The target was TsaB, a bacterial tRNA threonylcarbamoyladenosine biosynthesis protein.

Target sequence: MFLFINTARKNKIEVALFDINKNNKIKILNKMTSRAKSDKLLIIIDKLLQKEKASLGKLKRIFVVNGPGPFTAVRMAIATANTLAYGLNIPVRGVKFEKNKNIENLIKFYCQPLKDMKIKKYVKPREDFDFYSKFK

Starting minibinder: MSKAIKELKKSLSKELSKEDEKFIKKEGKDFKNLGVSDEELDKLYEAYKRMVIDKVGKKNKIRAQAAFFGKALALSQ

Modelled complex:
């Protein structure tokens, strides 16, 4: 089971639990979208786990969108993802935000195949766009 | 200072590994100035404690506590 976190879409928290089968097909187990502020993200993740009747102990990896996107929302999501991954001692990986992709397509394009992914334990914000996002 | 930071500081006083200290320092550098209130940090801590700290084995409990301590310090600035 994998956790996906995105707060780069304006005024939204998007979170999902998903599986990847042996043929690299994505199965979305559950998802939530919320208009809550990014400081509520951990509470929204907790609600998603309760809705799926799952525990974080089943997570193999966390994916977090690390930009481009709103400065505070993106950093709050990354800090939350890094904290969960470190505390659970599991990998964490950054995902690029693409405004034209919904949550399912962001997962399908960027969260597989796992065998080709370098194992990472910490995610940083994407530097190439965040500097200019507050001038739009 | 939030209740979460006071409790975690007490729990971690002699137990931190070098890896834990590096993680805490890295979070403090990368995620400072996000401006979360003490009240909100305490709500987040209660959720994190139930979701992670109380669910990991004894071997990983200090690691899980250190993870939130680093986040709480960064967010409280």
């Amino acid at each position: 089971m994998f956790l996906f976190i995105n707060t780069a879409r304006k005024n939204k928290i998007e979170v999902a639990l998903f599986d990847i089968n042996k043929n690299n097909k994505i199965k979305i187990l559950n998802k939530m979208t919320s208009r809550a502020k990014s400081d509520k993200l951990l509470i929204i993740i907790d609600k998603l786990l309760q809705k799926e009747k799952a525990s974080l102990g089943k997570l193999k990896r966390i994916f977090v969108v690390n930009g481009p996107g709103p400065f505070t929302a993106v950093r709050m999501a990354i800090a939350t993802a890094n904290t969960l991954a470190y505390g659970l001692n599991i990998p964490v990986r950054g995902v690029k935000f693409e405004k034209n992709k919904n949550i399912e397509n962001l997962i399908k394009f960027y969260c597989q195949p796992l065998k080709d992914m370098k194992i990472k334990k910490y995610v940083k914000p994407r530097e190439d766009f965040d500097f200019y996002s507050k001038f739009k | 200072m939030s209740k979460a930071i006071k409790e975690l500081k007490k729990s971690l006083s002699k137990e931190l590994s070098k890896e834990d200290e590096k993680f805490i320092k890295k979070e403090g550098k990368d995620f400072k100035n996000l401006g979360v209130s003490d009240e909100e940090l305490d709500k987040l801590y209660e959720a994190y404690k139930r979701m992670v700290i109380d669910k990991v084995g004894k071997k990983n409990k200090i690691r899980a506590q250190a993870a939130f301590f680093g986040k709480a310090l960064a967010l409280s600035q």

Every structure and binding outcome we will discuss came from computational prediction, not from measurement.

## Variant 1: E19F and M51K

We began with E19F and M51K, which were predicted to destabilize the complex severely. In the starting binder, E19 lay against the target's Y86 and hydrogen-bonded to it through its backbone, while M51 packed on the target's L42, I45, D46 and L56. The variant could not be placed reliably. Lysine may have suited that largely hydrophobic patch poorly, but either edit could have been responsible. The starting binder remained our working design.

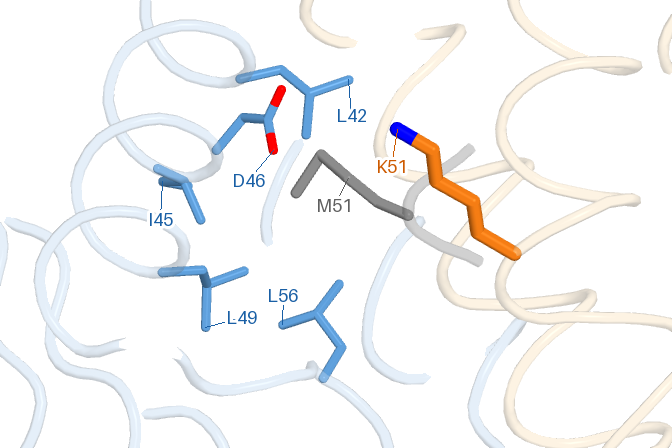
M51K, laid onto the earlier pose near L42, I45, D46 and L56, with the old side chain gray, the new one orange and target residues blue. Each close-up shows one of several predicted models, with close polar atoms joined by dashes; the discussion ignores those that don't recur across predictions.

## Variant 2: F23W and F68E

With F23W and F68E, predicted affinity fell steeply. The binder's F23 had rested among the target's N82, Y86 and Y122, and F68 against the target's T83. No trustworthy pose emerged, so we can only suggest that tryptophan crowded its neighbours or that glutamate put a charge where a nonpolar ring had served.

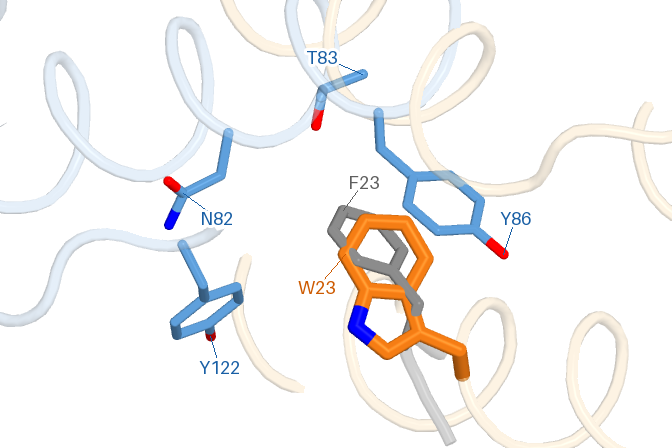
F23W, laid onto the earlier pose beside the target's N82, Y86 and Y122.

## Variant 3: E27K and R63N

Pairing E27K with R63N gave a large predicted loss. The binder's E27 had hydrogen-bonded to the target's T83. Its R63 had packed on the target's Y86 and N89, hydrogen-bonding to the backbone of Y86 and to N89. The new arrangement was uncertain, but lysine cannot accept a hydrogen bond as glutamate does, and asparagine lacks arginine's reach.

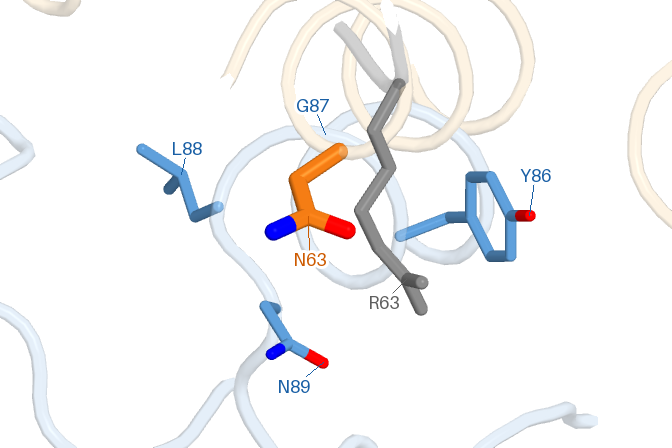
R63N, laid onto the earlier pose near the target's Y86 and N89.

## Variant 4: E27S and A67M

Next came E27S and A67M, and predicted affinity dropped sharply. Serine may have been too short for E27's bond to the target's T83. The binder's A67 had sat against the target's T83 and Y86, and where a lone methyl group makes contact, methionine may not fit. Without a dependable pose, both ideas remained inferences.

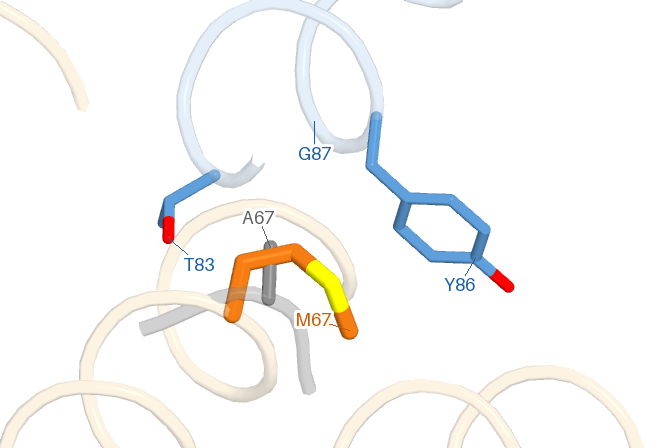
A67M with the target's T83, Y86 and G87.

## Variant 5: R63K and F68V

R63K with F68V was predicted to destabilize the complex greatly. Neither new side chain kept steady contact with the target. Elsewhere, the binder's E40 lost its salt bridge to the target's K40, and its V52 shifted from the target's L88 to L56. Lysine preserved the charge at position 63, so arginine's broad hydrogen-bonding head may have mattered, though removing the ring at 68 could also explain the result.

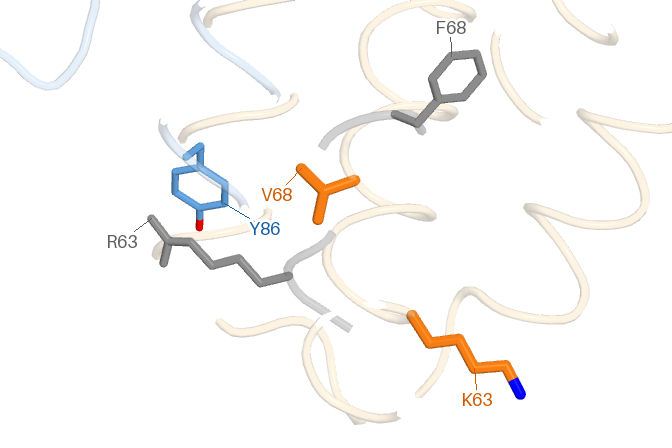
R63K and F68V near the target's Y86, with the old binder laid onto the new pose.

## Variant 6: E40Q and R63L

The combination of E40Q and R63L brought a heavy predicted loss. The binder's E40 had been in a mixed setting, attracted to the target's K40 but close to the like-charged D39. Glutamine removed that charge, while leucine at 63 could not make arginine's hydrogen bonds to the target's Y86 and N89. The binder's placement was unresolved, and we kept the starting design.

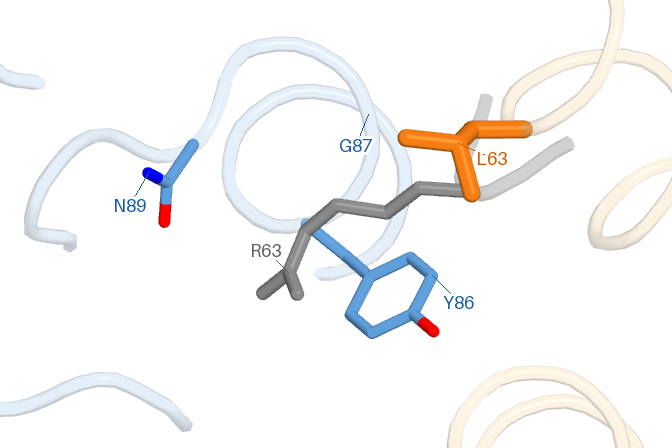
R63L beside the target's Y86, G87 and N89.

## Variant 7: A47V and M51R

With A47V and M51R, predicted affinity rose. The binder's A47 had only grazed the target, whereas valine packed on its L42 and D46. Arginine at 51 gave up methionine's packing on the target's L42, I45 and L56. Instead, it formed a salt bridge with D46, hydrogen-bonded to the backbones of D46 and A54, and lay along L49.

Valine plausibly filled a gap, and arginine could reach polar partners beside the hydrophobic patch, but we cannot divide the credit. Both edits entered the working design.

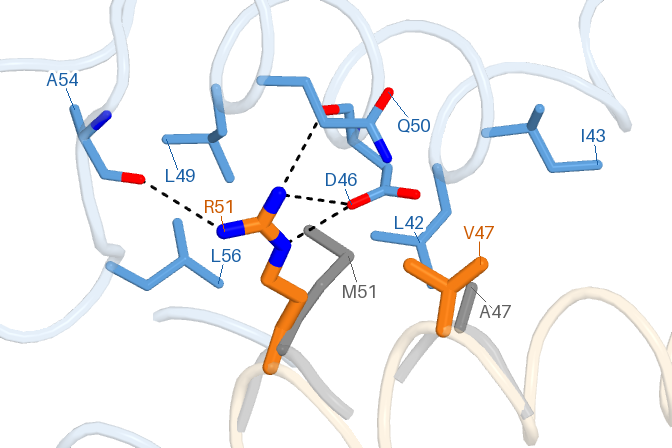
M51R and A47V with the target's L42, D46, L49 and A54.

## Variant 8: F31M and A67L

F31M and A67L together were predicted to destabilize the complex substantially. From a binder loop, F31 had packed among the target's R75, I78, A79 and P125, and flexible methionine may have been a poor substitute for a flat ring. Leucine, meanwhile, added bulk where A67 met the target's T83 and Y86. There was no credible pose to help us choose between these explanations.

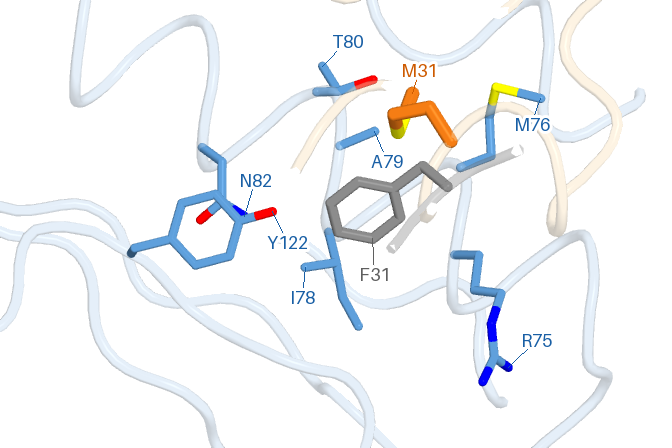
F31M, laid onto the earlier pose near the target's R75, I78 and A79.

## Variant 9: K26M and R51L

K26M and R51L left predicted affinity essentially unchanged. Methionine at binder position 26 kept lysine's packing and backbone hydrogen bond with the target's Y122, neither of which needs a charge. Leucine at 51 lost arginine's polar bonds but packed on the target's D46, L49 and L56, while the binder's L44 lost contact with the target's L42. Hydrophobic packing at 51 may have compensated for the missing bonds. Neither edit was carried forward.

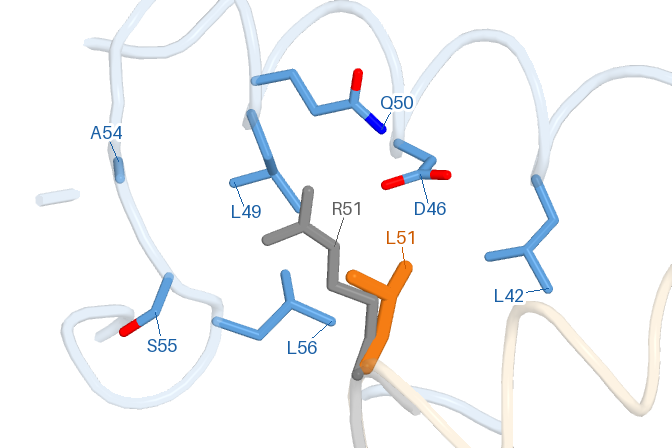
R51L among the target's D46, L49 and L56.

## Variant 10: L44M and V52K

A large predicted loss followed L44M and V52K. The binder's L44 had packed on the target's L42 and I43, and V52 on its G87 and L88. Methionine kept position 44 nonpolar, so the more obvious suspect was lysine, which brought a charge to an oily surface. That remained a guess, since this variant found no convincing position on the target.

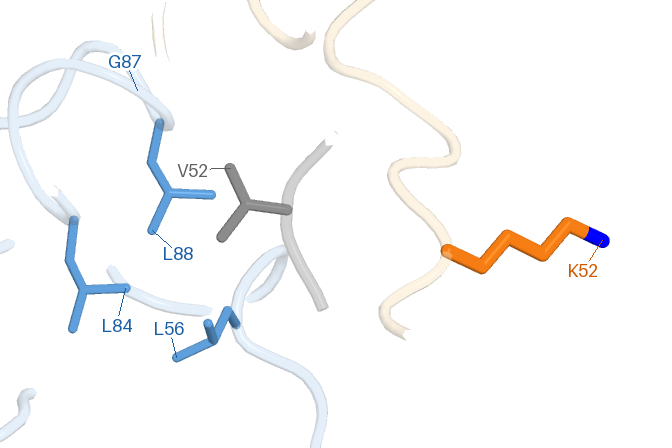
V52K, laid onto the earlier pose near the target's L56, L84, G87 and L88.

## Variant 11: E40K and R63V

Predicted affinity fell a long way with E40K and R63V. Lysine at binder position 40 might have attracted the target's D39, but would also have turned the salt bridge with the target's K40 into a repulsion. Short, nonpolar valine could not replace R63's bonds to the target's Y86 and N89. The pose was too uncertain to interpret, though every variant lacking R63 had so far fared badly.

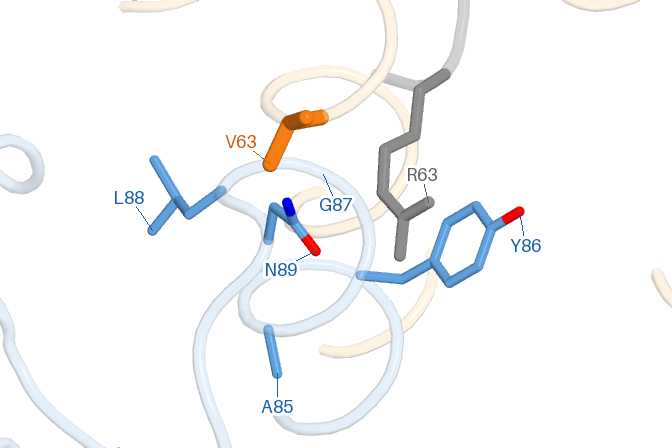
R63V, laid onto the earlier pose beside the target's Y86 and N89.

## Variant 12: F31W and V47Y

F31W and V47Y were predicted to destabilize the complex strongly. Both enlarged binder side chains that were already in contact: F31 with the target's R75, I78, A79 and P125, and V47 with its L42 and D46. Crowding at either site was plausible, but no reliable structure was available to show it.

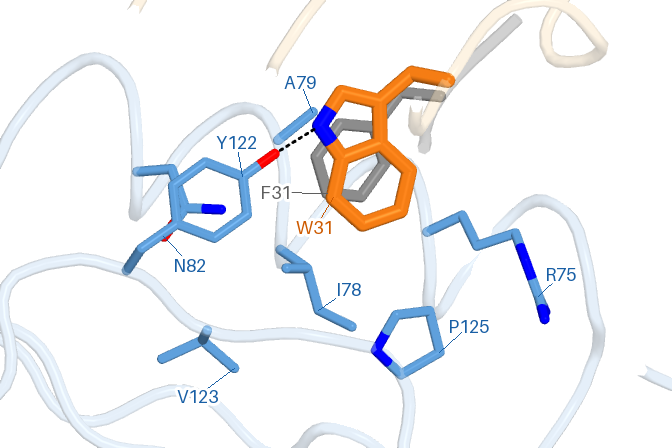
F31W with the target's R75, I78, A79 and P125.

## Variant 13: L34D and V56I

For L34D with V56I, the predicted loss was large. In the binder's loop, L34 had packed on the target's T72, R75 and M76. Aspartate made no lasting contact, even with positively charged R75 nearby. The binder's V36 also left the target's M76, and E40 stopped packing on the target's D39 and K40.

The binder did gain contacts: I56 packed on the target's L88, which valine had only brushed, and D30's backbone hydrogen-bonded to the target's R75. The loop's lost hydrophobic packing probably outweighed them.

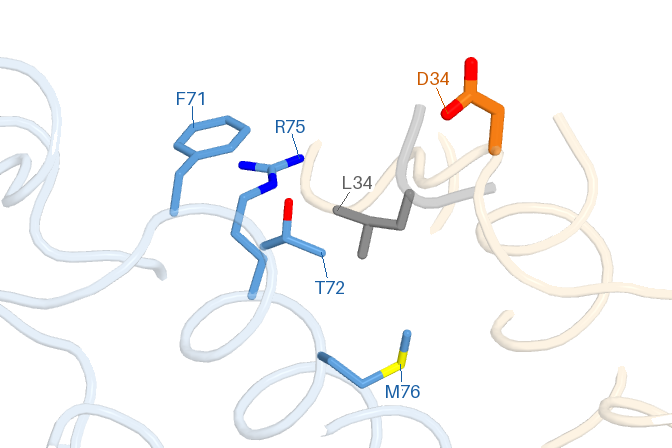
L34D near the target's T72, R75 and M76.

## Variant 14: D30Y and E40L

D30Y and E40L produced no clear predicted gain or loss. Tyrosine at binder position 30 traded a hydrogen bond to the target's Y122 for wider packing across Y122, K124 and P125. The binder's E27 switched its hydrogen bond from the target's T83 to Y122. Leucine at 40 still packed on the target's D39 and K40, shedding both repulsion and salt bridge.

These exchanges may have cancelled out. Glutamate at 40 appeared dispensable here, which pointed toward R63 in variants 6 and 11. The working design stayed as it was.

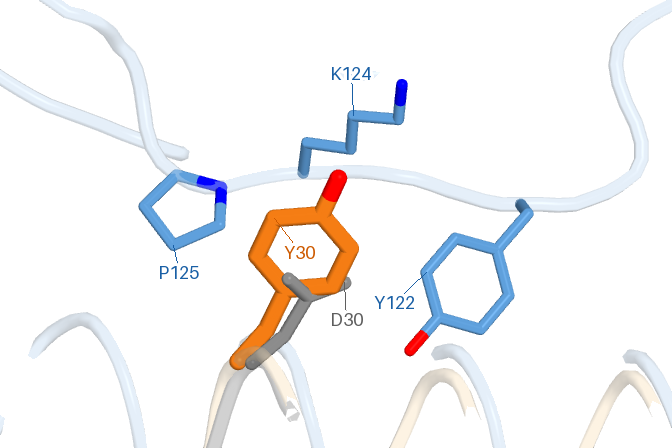
D30Y with the target's Y122, K124 and P125.

## Variant 15: L44V and K71Y

L44V and K71Y were predicted to stabilize the complex. The binder's K71 had hydrogen-bonded to the target's T80 and touched T83, whereas tyrosine packed along A79, T80 and T83. Valine at 44 kept the target's L42 but let go of I43. The binder's Y48 now reached L42 as well, while F68 drew back from T83.

A broad ring probably suited those small residues on the target's helix, although the trimming at 44 may also have helped. Both edits joined the working design.

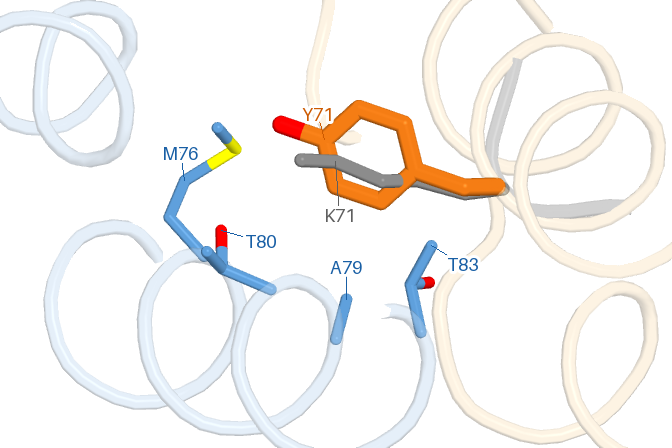
K71Y beside the target's A79, T80 and T83.

## Variant 16: F31D and Y48H

Predicted affinity fell with F31D and Y48H. Aspartate at binder position 31 made no persistent contact where phenylalanine had met the target's R75, I78, A79 and P125. Histidine at 48 only skimmed the target's L42, T83 and L84, on which tyrosine had packed. The binder's D30 also lost its hydrogen bond to the target's Y122. Smaller, more polar side chains apparently left both patches poorly covered.

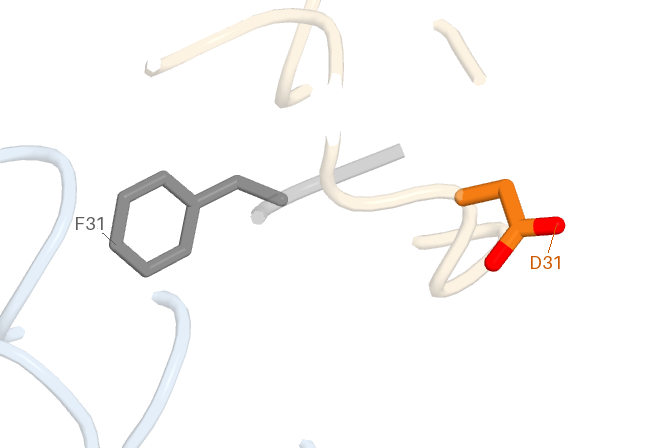
F31D, with the old binder laid onto the new pose and no target residue close enough to draw.

## Variant 17: E19K and R51I

With E19K and R51I, predicted affinity held about level. Despite the reversed charge, binder position 19 kept its packing and backbone hydrogen bond with the target's Y86. Isoleucine at 51 exchanged arginine's polar bonds for packing on the target's L42 and L56, and the binder's Y71 gained a hydrogen bond to the target's T80. As in variant 9, position 51 seemed to accept a hydrophobic alternative. We retained E19 and R51.

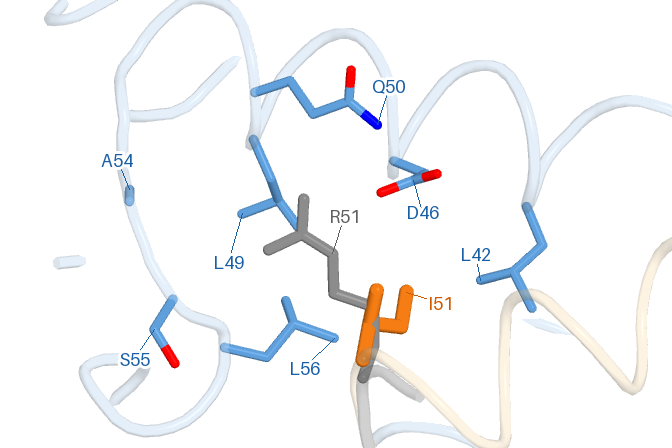
R51I with the target's L42, D46 and L56.

## Variant 18: A67K and F68V

A67K with F68V gave a severe predicted loss. By now the binder's F68 hardly met the target's T83, while A67 still packed on T83 and Y86. The variant had no well-defined pose, but crowding at 67 would fit the results with methionine and leucine too. We could not exclude a role for F68 in supporting the binder's own fold.

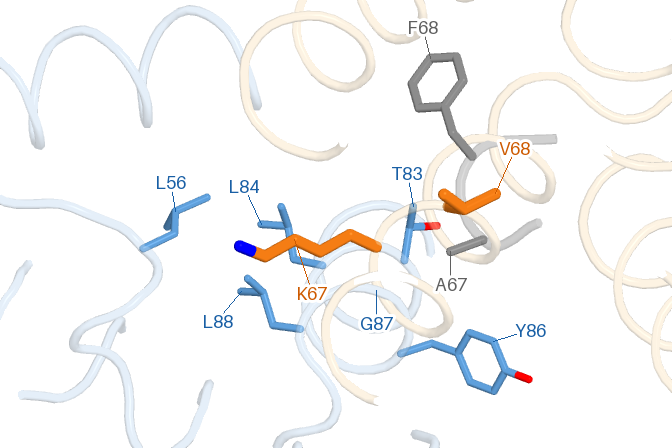
A67K and F68V, laid onto the earlier pose near the target's T83, Y86 and G87.

## Variant 19: F23L and V52L

F23L and V52L were predicted to leave the complex about as stable as before. Leucine at binder position 23 kept the target's Y86 and Y122 but lost N82, and the binder's E19 lost its backbone bond to Y86. Leucine at 52 added the target's L56 and L84 to valine's contacts with G87 and L88. Extra packing at one site may have offset the losses at the other. Neither edit was kept.

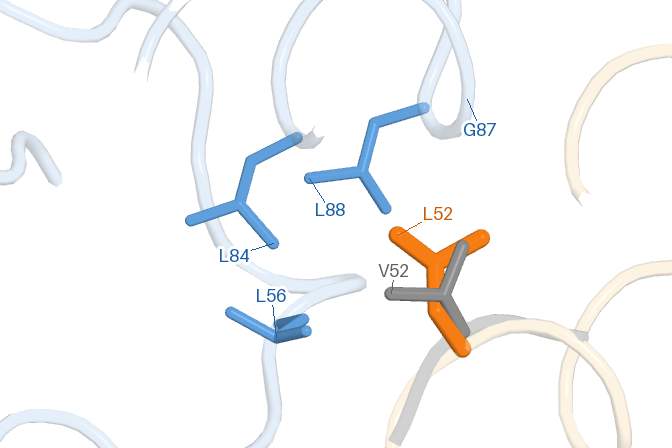
V52L among the target's L56, L84, G87 and L88.

## What the predictions favor

The best design was variant 15, carrying L44V, A47V, M51R and K71Y. Its interface was modelled with confidence, and its predicted affinity was far above that of the starting binder.

Final sequence: MSKAIKELKKSLSKELSKEDEKFIKKEGKDFKNLGVSDEELDKVYEVYKRRVIDKVGKKNKIRAQAAFFGYALALSQ

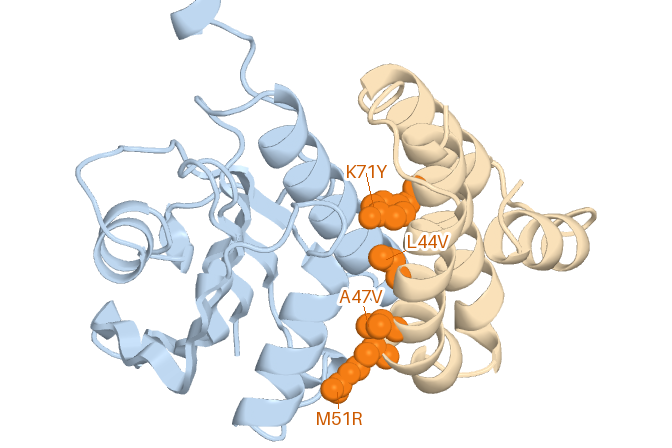
The whole final complex, with the target pale blue, the binder pale orange and side chains that differ from the start as orange spheres.

So what did this target want? Because edits came in pairs, each lesson about a single position is an inference. The predictions favored nonpolar coverage of the target's helix from T72 to L88: phenylalanine at binder position 31, leucine at 34, tyrosine at 48 and 71, and phenylalanine or leucine at 23. Beside the target's Y86, they favored a small alanine at 67 and an arginine at 63 that could also bond to N89.

Around the target's L42, D46 and L56, they favored valine at binder positions 44 and 47, and valine or leucine at 52. Position 51 could use arginine to pair with D46, or leucine or isoleucine to pack nearby. Positions 19, 26, 30 and 40 each tolerated a change in charge.

The predictions argued against replacing the binder's R63, enlarging A67, putting a charge at 31, 34 or 52, and using oversized rings at 23, 31 or 47. Variants that replaced E27 or F68 also fared badly, although their partner edits could account for those predicted losses.